Our target was a Peptidase M15C domain-containing protein from unclassified Microviridae: MSPSQSRSTLKPASEQLKPAPTLGAGLDVLVNWEFLKSPAHREQIHRAVRDGAHPHILVFEAALVHRLAKIGIPMFATEVWRDASRQDMLYVQGHSKARAGQSPHQYGLAVDIVHGVKAWDMPEKSWKMIGHIGKELASMNGIDIMWGGDFKSLWDPAHWEIRDWKTHKDRSKWPIIRQMSQKLRKSVMAAPPM

The starting binder was this nanobody, numbered sequentially along its chain: EVQLVESGGGLVQPGGSLRLSCAASGRSIRGYIMGWFRQAPGQEREFVALIGLFGKSTDYSDSAKGRFTISRDNAKNTVYLQMNSLKPEDTGVYFCAARRPSSDAFDYWGQGTQVTVSS

The two are predicted to dock like this:
């Protein structure tokens, strides 16, 4: 480590390099370039099972994760598709759930996207800004999506689902993704992290 | 791992009030849906109340609605249950619980605090 970096940081304040444009307080707190480039984050990117996912969910995930990565924010999908044979969802002993059982994740019609370091522990303002960005990206890609941060019943800001997902369970009617963006599909479906 | 410890239980006369506290440690509750459950002797554990991230949503069992209020203070890493107009039927062990929004079940539980409502 060399103190010879004094010209960039230790010279008079007026000679300091201009910082990159700020993203605002809600996004600046999420920036972590070191973690974004880490093997741990690469593993996160490839962790979720996506075999049964709707093409629009895959495009949306890739678009949002990529957009935030471009500004140094390491986000990843914690869940995309759940195997239909899951029984642990029904194990909740004696509990009264506000909404029973049927999850859009079981049908490949949802994705949960969180911060690689903070998980769900992001500030509320950060969630709202990510929600705004995600809705814009969905609109730009022609994807009709609902954000869990707009839910009236239980606020779920990591969650994104196809609007009216129960009407989209018939996979034979799903759009074909291979014509939309090969680059985005490759970035989402790349080999396990190194 | 989030760890939960309840307090504030005790003996109270019918019509009285108690405030339960749930102190969390190990991890911030900011990213968890928090809930209260109760279990009377010989009964299954039953839902009482839950509160979503940042307090943006709440839900109550029919028996709690109108009498109990769940709240959270993320800065103190603590969840509360204000119980008013208590009835003998409210007697039981009250548990604090936490779940991630992605989970369909509460995976983290406290040890419980006893509430007894009797004349």
């Amino acid at each position: 480590m060399s103190p010879s970096q004094s010209r960039s940081t230790l010279k008079p304040a007026s000679e300091q390099l201009k910082p990159a444009p700020t993203l605002g307080a809600g996004l600046d707190v999420l920036v972590n370039w070191e973690f974004l480039k880490s093997p741990a984050h690469r593993e996160q990117i490839h962790r979720a099972v996506r075999d049964g996912a709707h093409p629009h969910i895959l495009v949306f995930e890739a678009a949002l994760v990529h957009r935030l990565a471009k500004i140094g924010i390491p986000m990843f999908a914690t869940e995309v598709w759940r195997d239909a044979s899951r029984q642990d969802m029904l194990y909740v002993q004696g509990h009264s759930k506000a909404r029973a059982g049927q999850s859009p994740h079981q049908y490949g019609l949802a994705v949960d996207i969180v911060h690689g370091v903070k998980a769900w522990d992001m500030p509320e303002k950060s969630w709202k800004m990510i929600g705004h960005i995600g809705k814009e990206l969905a609109s730009m890609n022609g994807i009709d999506i609902m954000w869990g941060g707009d839910f009236k019943s239980l606020w779920d800001p990591a969650h994104w689902e196809i609007r009216d997902w129960k009407t989209h369970k018939d996979r034979s009617k799903w759009p074909i993704i291979r014509q939309m963006s090969q680059k985005l599909r490759k970035s989402v479906m790349a080999a396990p992290p190194m | 791992e989030v760890q939960l410890v309840e307090s504030g239980g005790g003996l109270v006369q019918p019509g009285g009030s108690l405030r339960l506290s749930c102190a969390a440690s190990g991890r911030s509750i900011r990213g968890y849906i928090m809930g209260w459950f109760r279990q009377a002797p010989g009964q299954e554990r039953e839902f009482v109340a839950l509160i979503g991230l940042f307090g943006k949503s709440t839900d109550y069992s029919d028996s709690a609605k109108g009498r109990f209020t769940i709240s959270r203070d993320n800065a103190k890493n603590t969840v509360y249950l204000q119980m008013n107009s208590l009835k003998p039927e409210d007697t039981g062990v009250y548990f604090c619980a936490a779940r991630r929004p992605s989970s369909d079940a509460f995976d983290y539980w406290g040890q419980g605090t006893q509430v007894t409502v009797s004349s």

Every structure and every change in binding described here was computed by a model, and none was measured.

The first step was G52N, in the binder's CDR2 loop, where Gly52 only grazed the target's Leu154. In the prediction, the variant seemed to bind less strongly than the starting design, which remained our baseline, the best design so far. The model could not place the variant with confidence. Glycine has no side chain, so perhaps there was little room here for one.

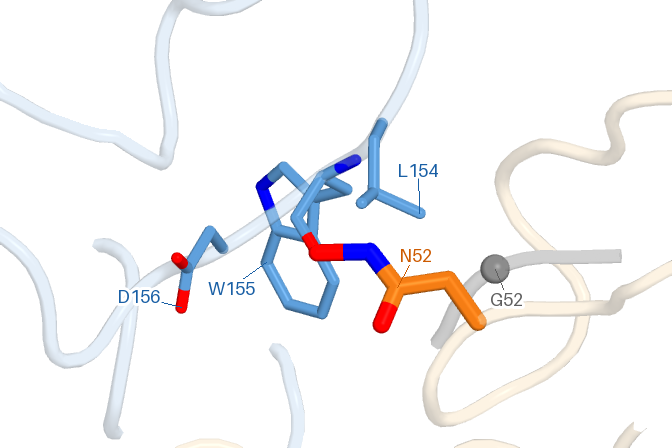
G52N near the target's Leu154, Trp155 and Asp156, with the old residue in gray, the new one in orange and target residues in blue. Throughout, dashed lines are the polar contacts of just the one model drawn; some don't hold up in repeat predictions, and the text doesn't count them.

The second step paired F54H with S57M, both in CDR2. Phe54 lay against the target's Glu124 and Trp155, while Ser57 touched its Leu154 and hydrogen-bonded to its backbone at Ser153 and Trp155. The computed effect on binding was unfavorable, and no reliable pose emerged. Histidine is more polar than phenylalanine, and methionine replaces a small hydroxyl with a long chain, so either could have been responsible.

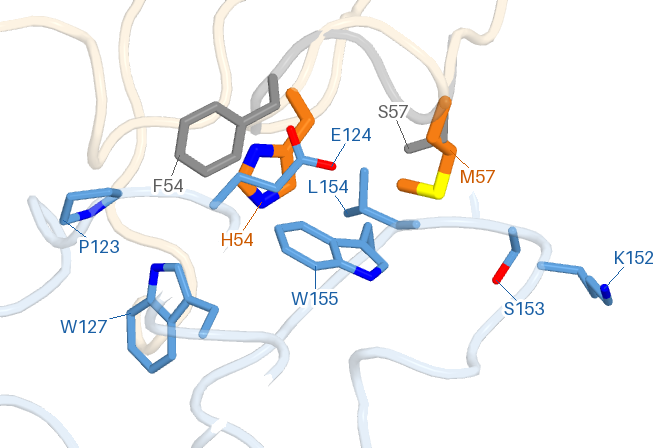
F54H and S57M, laid onto the earlier pose, near target residues including Glu124, Ser153, Leu154 and Trp155.

Next came S102N, in CDR3. Ser102 rested on the target's Asp112 and Trp120, and its backbone hydrogen-bonded to the target's Arg82. Modelled affinity increased, and this variant became the baseline. Asn102 kept only the packing against Trp120. Its amide may have suited that ring better, but the contacts alone did not explain the gain.

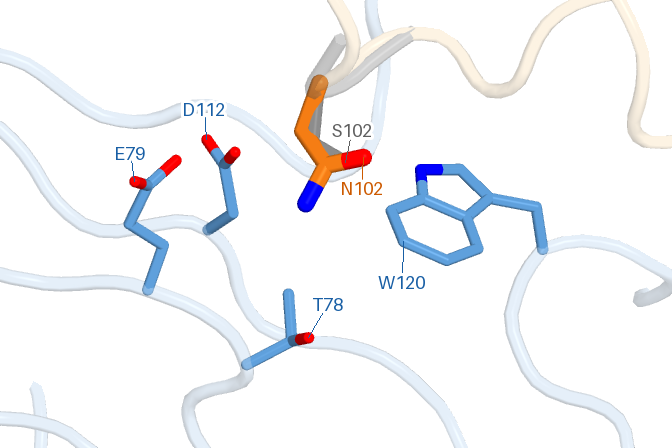
S102N beside the target's Thr78, Glu79, Asp112 and Trp120.

Step four combined N102R and F106Q in CDR3. Asn102 sat against the target's Trp120, and Phe106 just brushed its His95. According to the model, the pair probably impaired recognition severely. There was no trustworthy pose to inspect. A long, charged arginine may have fitted poorly beside Trp120, or the loop may have needed its phenylalanine.

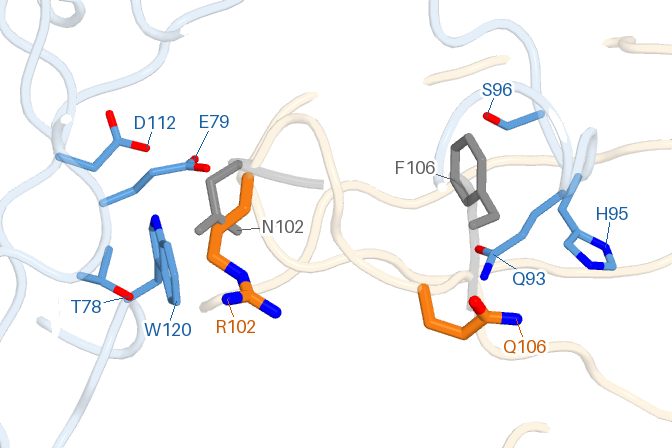
N102R and F106Q, laid onto the earlier pose, near target residues including His95, Asp112 and Trp120.

Step five was P101Y, at a CDR3 proline that also leaned on the target's Trp120. Predicted affinity went down sharply, and the binder's placement became uncertain. Proline is compact and restrains the backbone, so a large tyrosine could have both loosened the loop and crowded the site.

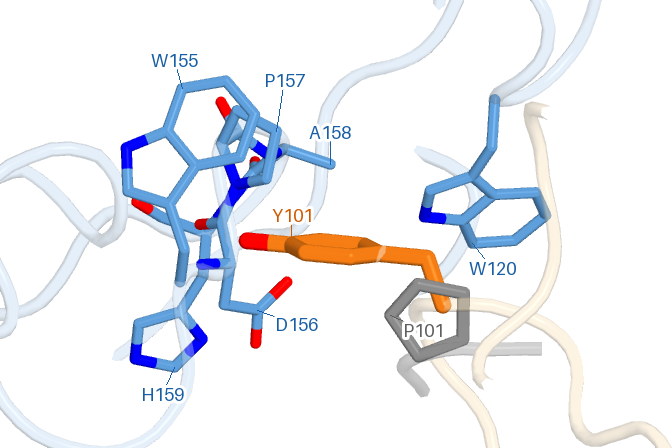
P101Y, laid onto the earlier pose, near target residues including Trp120, Trp155 and Pro157.

Step six introduced two tyrosines, S28Y in CDR1 and F54Y in CDR2. Ser28 scarcely reached the target's Asp121, whereas Phe54 in this baseline nestled among the target's Pro123, Glu124, Trp127 and Trp155. The modelled variant appeared to bind far less strongly than the baseline and had no dependable pose. An extra hydroxyl may have been hard to accommodate at position 54, though the added bulk at 28 could also have mattered.

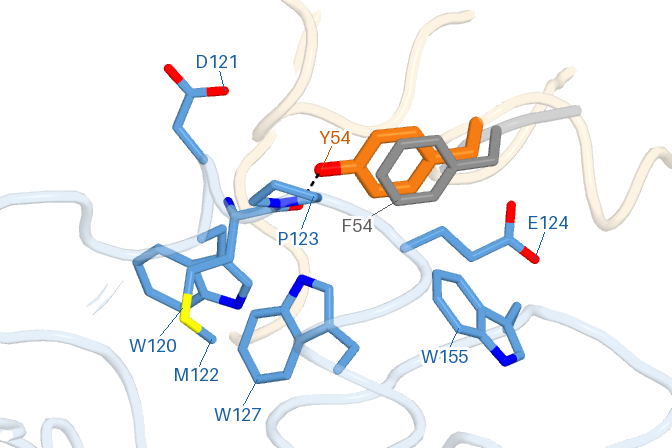
F54Y among target residues including Pro123, Glu124, Trp127 and Trp155.

Step seven was K56L, in CDR2. Lys56 lay along the target's Glu124 and Trp155 and formed a salt bridge with that glutamate, but it also sat near the target's positively charged Lys128. The predicted effect on binding was strongly unfavorable, and the new contacts could not be established. Leucine cannot form a salt bridge, which suggested that the attraction to Glu124 was worth more than any relief from Lys128.

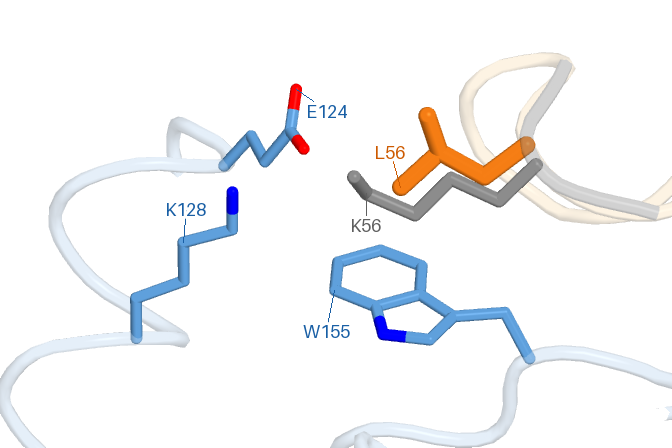
K56L beside the target's Glu124, Lys128 and Trp155.

In step eight, F106N changed only the CDR3 phenylalanine that skimmed the target's His95. The model indicated that recognition probably suffered greatly, and it offered no convincing pose. So slight a contact did not explain so large a loss. One possibility is that the ring supported CDR3 from within the binder, which would also fit the earlier result involving glutamine here.

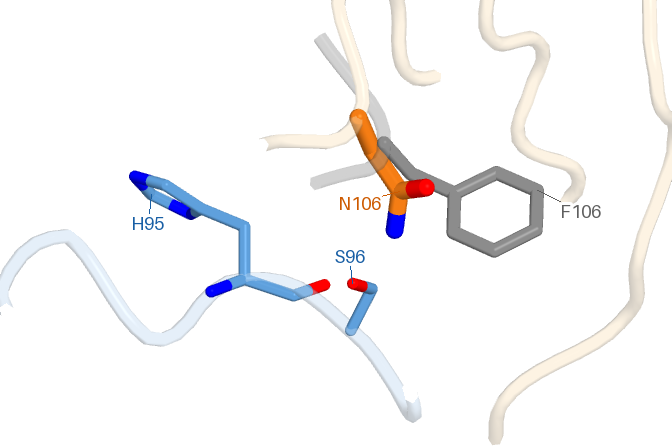
F106N, laid onto the earlier pose, near the target's His95 and Ser96.

Step nine brought G52D and D59S together in CDR2. Gly52 lightly touched the target's Leu154, and Asp59 made a salt bridge with the target's Lys97. Computed affinity fell far below the baseline, with no well-defined complex. Serine could not keep that charge pair, and aspartate may have crowded position 52 as asparagine perhaps had, but the two effects could not be separated.

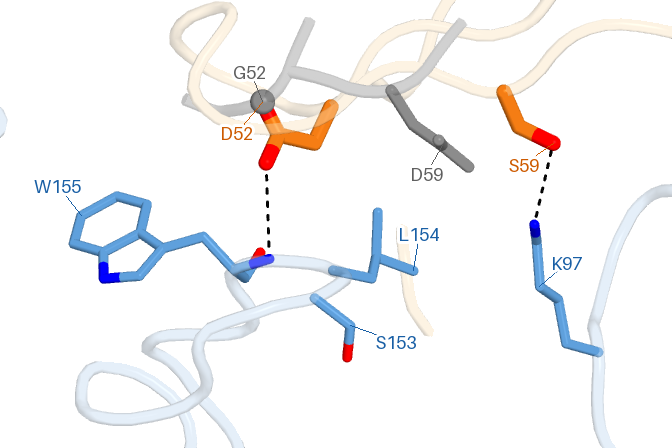
G52D and D59S near the target's Lys97, Ser153, Leu154 and Trp155.

Step ten was S57G. Recall that this CDR2 serine touched the target's Leu154 and hydrogen-bonded to the target's backbone at Ser153 and Trp155. By the model's account, the mutation probably enhanced recognition greatly, and it joined S102N in the baseline.

Gly57 itself made only glancing contact with Ser153 and Leu154, but its neighbor Lys56 gained a backbone-to-backbone hydrogen bond with Trp155. Elsewhere, the binder's Phe54 lost contact with the target's Trp127, and the binder's Arg30 came near the like charge of the target's Lys118. Glycine can adopt backbone angles that other residues resist, so it plausibly let CDR2 settle against the target's main chain.

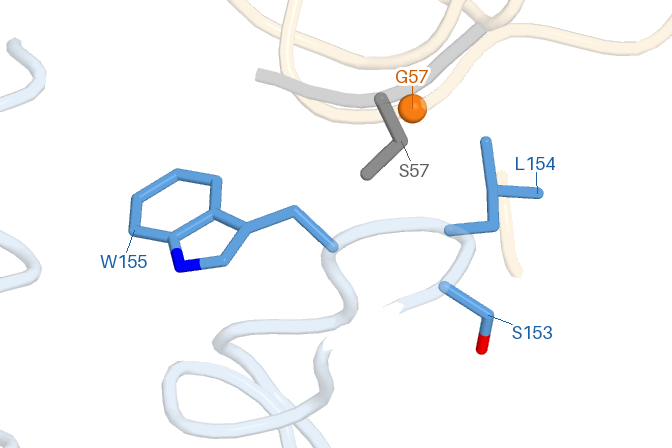
S57G beside the target's Ser153, Leu154 and Trp155.

Step eleven joined L53T in CDR2 with R100S in CDR3. Leu53 rested against the target's Trp155 and Pro157, while Arg100 lay on the target's Trp120 and formed a salt bridge with its Asp121. Predicted affinity dropped steeply, and the model settled on no clear arrangement. Both replacements were shorter, so the cost may have come from lost hydrophobic packing, the lost charge, or both.

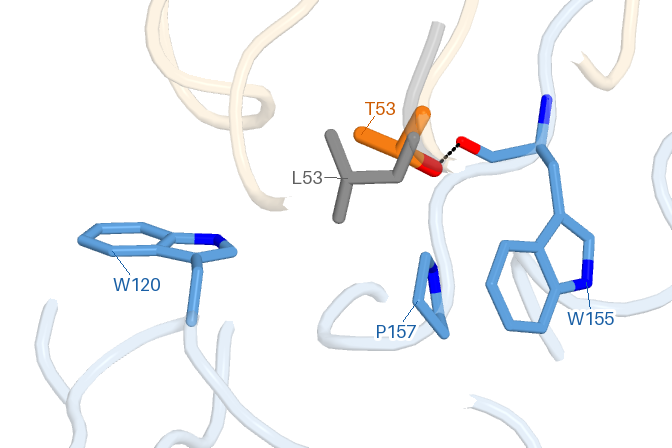
L53T near the target's Trp120, Trp155 and Pro157.

Step twelve made two hydrophobic swaps, F54L in CDR2 and P101V in CDR3. Phe54 contacted the target's Pro123, Glu124 and Trp155, and Pro101 contacted its Trp120. The calculation suggested much weaker binding than the baseline and left the pose unresolved. Being nonpolar was apparently not enough, and at least one of these positions may have depended on the shape of its ring.

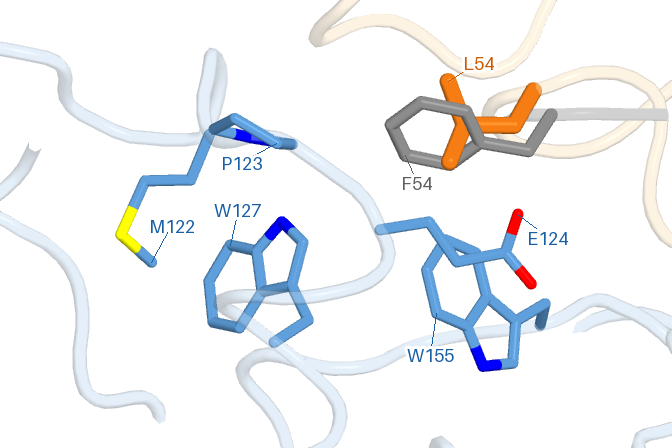
F54L among the target's Met122, Pro123, Glu124, Trp127 and Trp155.

Step thirteen combined G31N in CDR1 with R100Y in CDR3. Gly31 sat at the edge of the target's Trp120 and Asp121, while Arg100 packed against the former and paired its charge with the latter. The modelled effect on binding was unfavorable.

Asn31 hydrogen-bonded to the backbone of both target residues, and Tyr100 kept the packing without the salt bridge. In CDR1, Arg30 took over a salt bridge to Asp121 from Arg27, lost its hydrogen bond to that residue's backbone and moved away from the target's Lys118. The new hydrogen bonds may not have repaid the reduced charge pairing around Asp121, although neither mutation was tested alone.

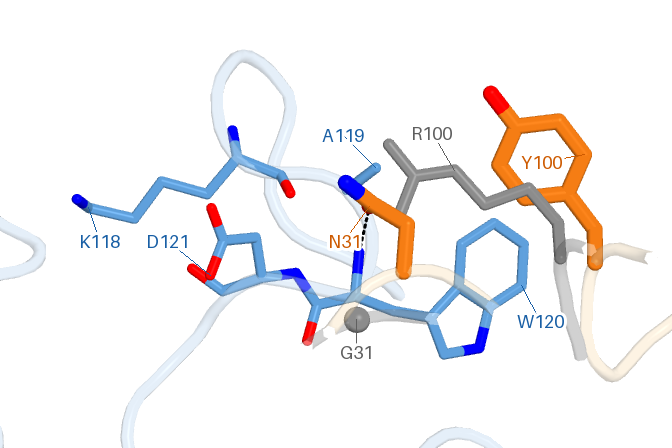
G31N and R100Y beside the target's Lys118, Ala119, Trp120 and Asp121.

Step fourteen was K56W. The binder's Lys56, still near the target's Lys128, packed against Glu124 and Trp155, with a salt bridge to the first and a backbone hydrogen bond to the second. Expected affinity decreased greatly relative to the baseline. Trp56 kept both interactions with Trp155, and the binder's Phe54 regained the target's Trp127, but position 56 now offered Glu124 only a hydrogen bond. Together with the leucine result, this pointed to the positive charge as the likely requirement.

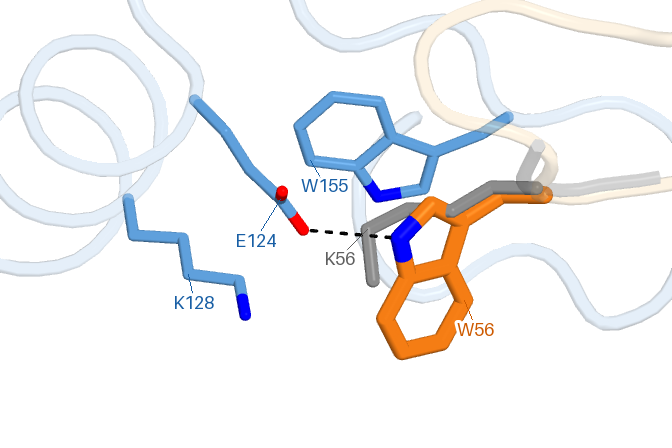
K56W near the target's Glu124, Lys128 and Trp155.

Step fifteen, L53F, enlarged the CDR2 leucine that lay against the target's Trp155 and Pro157. Per the model, it probably impaired recognition by a wide margin. Phe53 kept both contacts and reached the target's Trp120 too, while the backbone of the binder's Asn102 gained a hydrogen bond to the target's Arg82. However, the binder's Arg27 and Arg100 lost their salt bridges to the target's Asp121, even as Arg30 gained one and left the target's Lys118. The larger ring may have bought local packing at the price of disturbing neighboring loops.

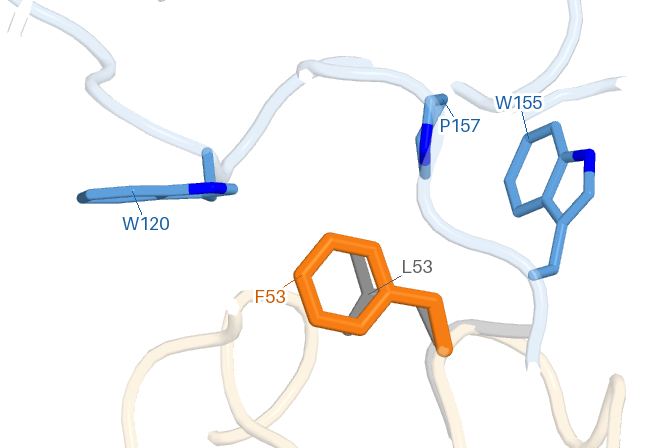
L53F beside the target's Trp120, Trp155 and Pro157.

Step sixteen, G57A, added a methyl group to the CDR2 glycine that grazed the target's Ser153 and Leu154. Predicted affinity went down a long way, and no credible pose was found. With serine and alanine both faring much worse than glycine, this position seemed to need either glycine's backbone freedom or the absence of a side chain.

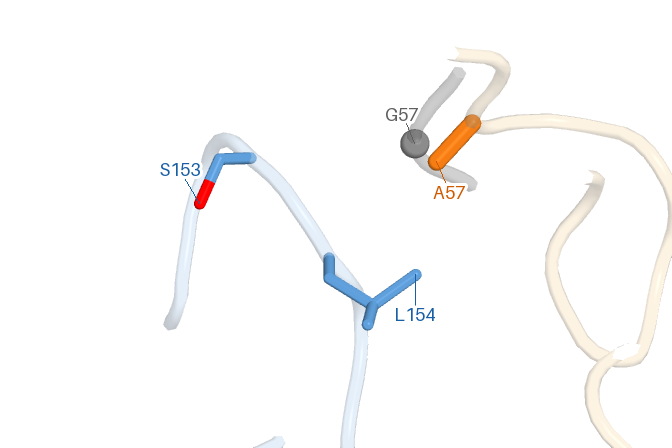
G57A next to the target's Ser153 and Leu154.

Step seventeen paired R30M with I33V in CDR1. Arg30 lay against the target's Asp121 and Pro123, hydrogen-bonded to the backbone of Asp121 and sat close to the target's Lys118. Ile33 touched the target's Leu154. In the prediction, the variant seemed to bind more strongly than the baseline, and both mutations were kept.

Met30 packed against the target's Asp121 and Met122, and Val33 held on to Leu154. Removing a positive charge near Lys118 may have helped, as may the smaller side chain at position 33, but neither mutation could claim the credit alone.

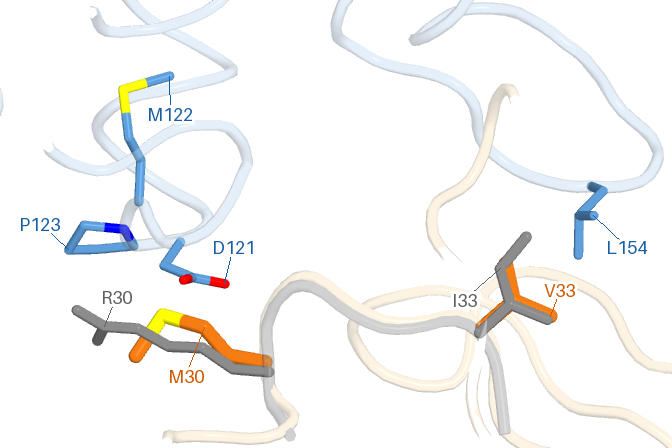
R30M and I33V near the target's Asp121, Met122, Pro123 and Leu154.

The best design overall therefore carried R30M, I33V, S57G and S102N. It was predicted to bind far better than the starting nanobody, and its interface was modelled with confidence.

Its sequence was: EVQLVESGGGLVQPGGSLRLSCAASGRSIMGYVMGWFRQAPGQEREFVALIGLFGKGTDYSDSAKGRFTISRDNAKNTVYLQMNSLKPEDTGVYFCAARRPNSDAFDYWGQGTQVTVSS

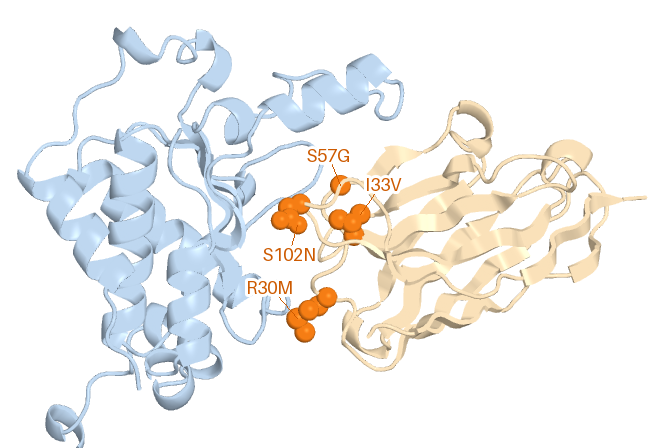
The whole final complex, with the target in pale blue, the binder in pale orange and the side chains that differ from the start as orange spheres.

So what did this target want from a binder? Around the target's Trp120 and Asp121, the predictions favored a CDR3 with Arg100, Pro101 and Asn102 gathered on the tryptophan and the arginine's charge paired with the aspartate. They favored a CDR1 with neutral Met30 packed alongside and the backbone of Gly31 hydrogen-bonded to Asp121.

Around the target's Leu154, Trp155 and Pro157, they favored hydrophobic side chains of a particular size: aliphatic Val33 on Leu154, Leu53 on Pro157, and the aromatic ring of Phe54 among Pro123, Glu124 and Trp155. The clearest preferences, each supported by single mutations, were for a positively charged lysine at binder position 56, facing the target's Glu124, and for glycine at 57.

The predictions argued against adding side chains at binder positions 52 and 57, putting large aromatics at 53 or 101, removing the charge at 56, or making Phe106 polar, however little it touched the target. Extra contacts were no guarantee of stronger predicted binding, and the favored designs seemed to be those that kept the key charge pairs while letting the loops fit.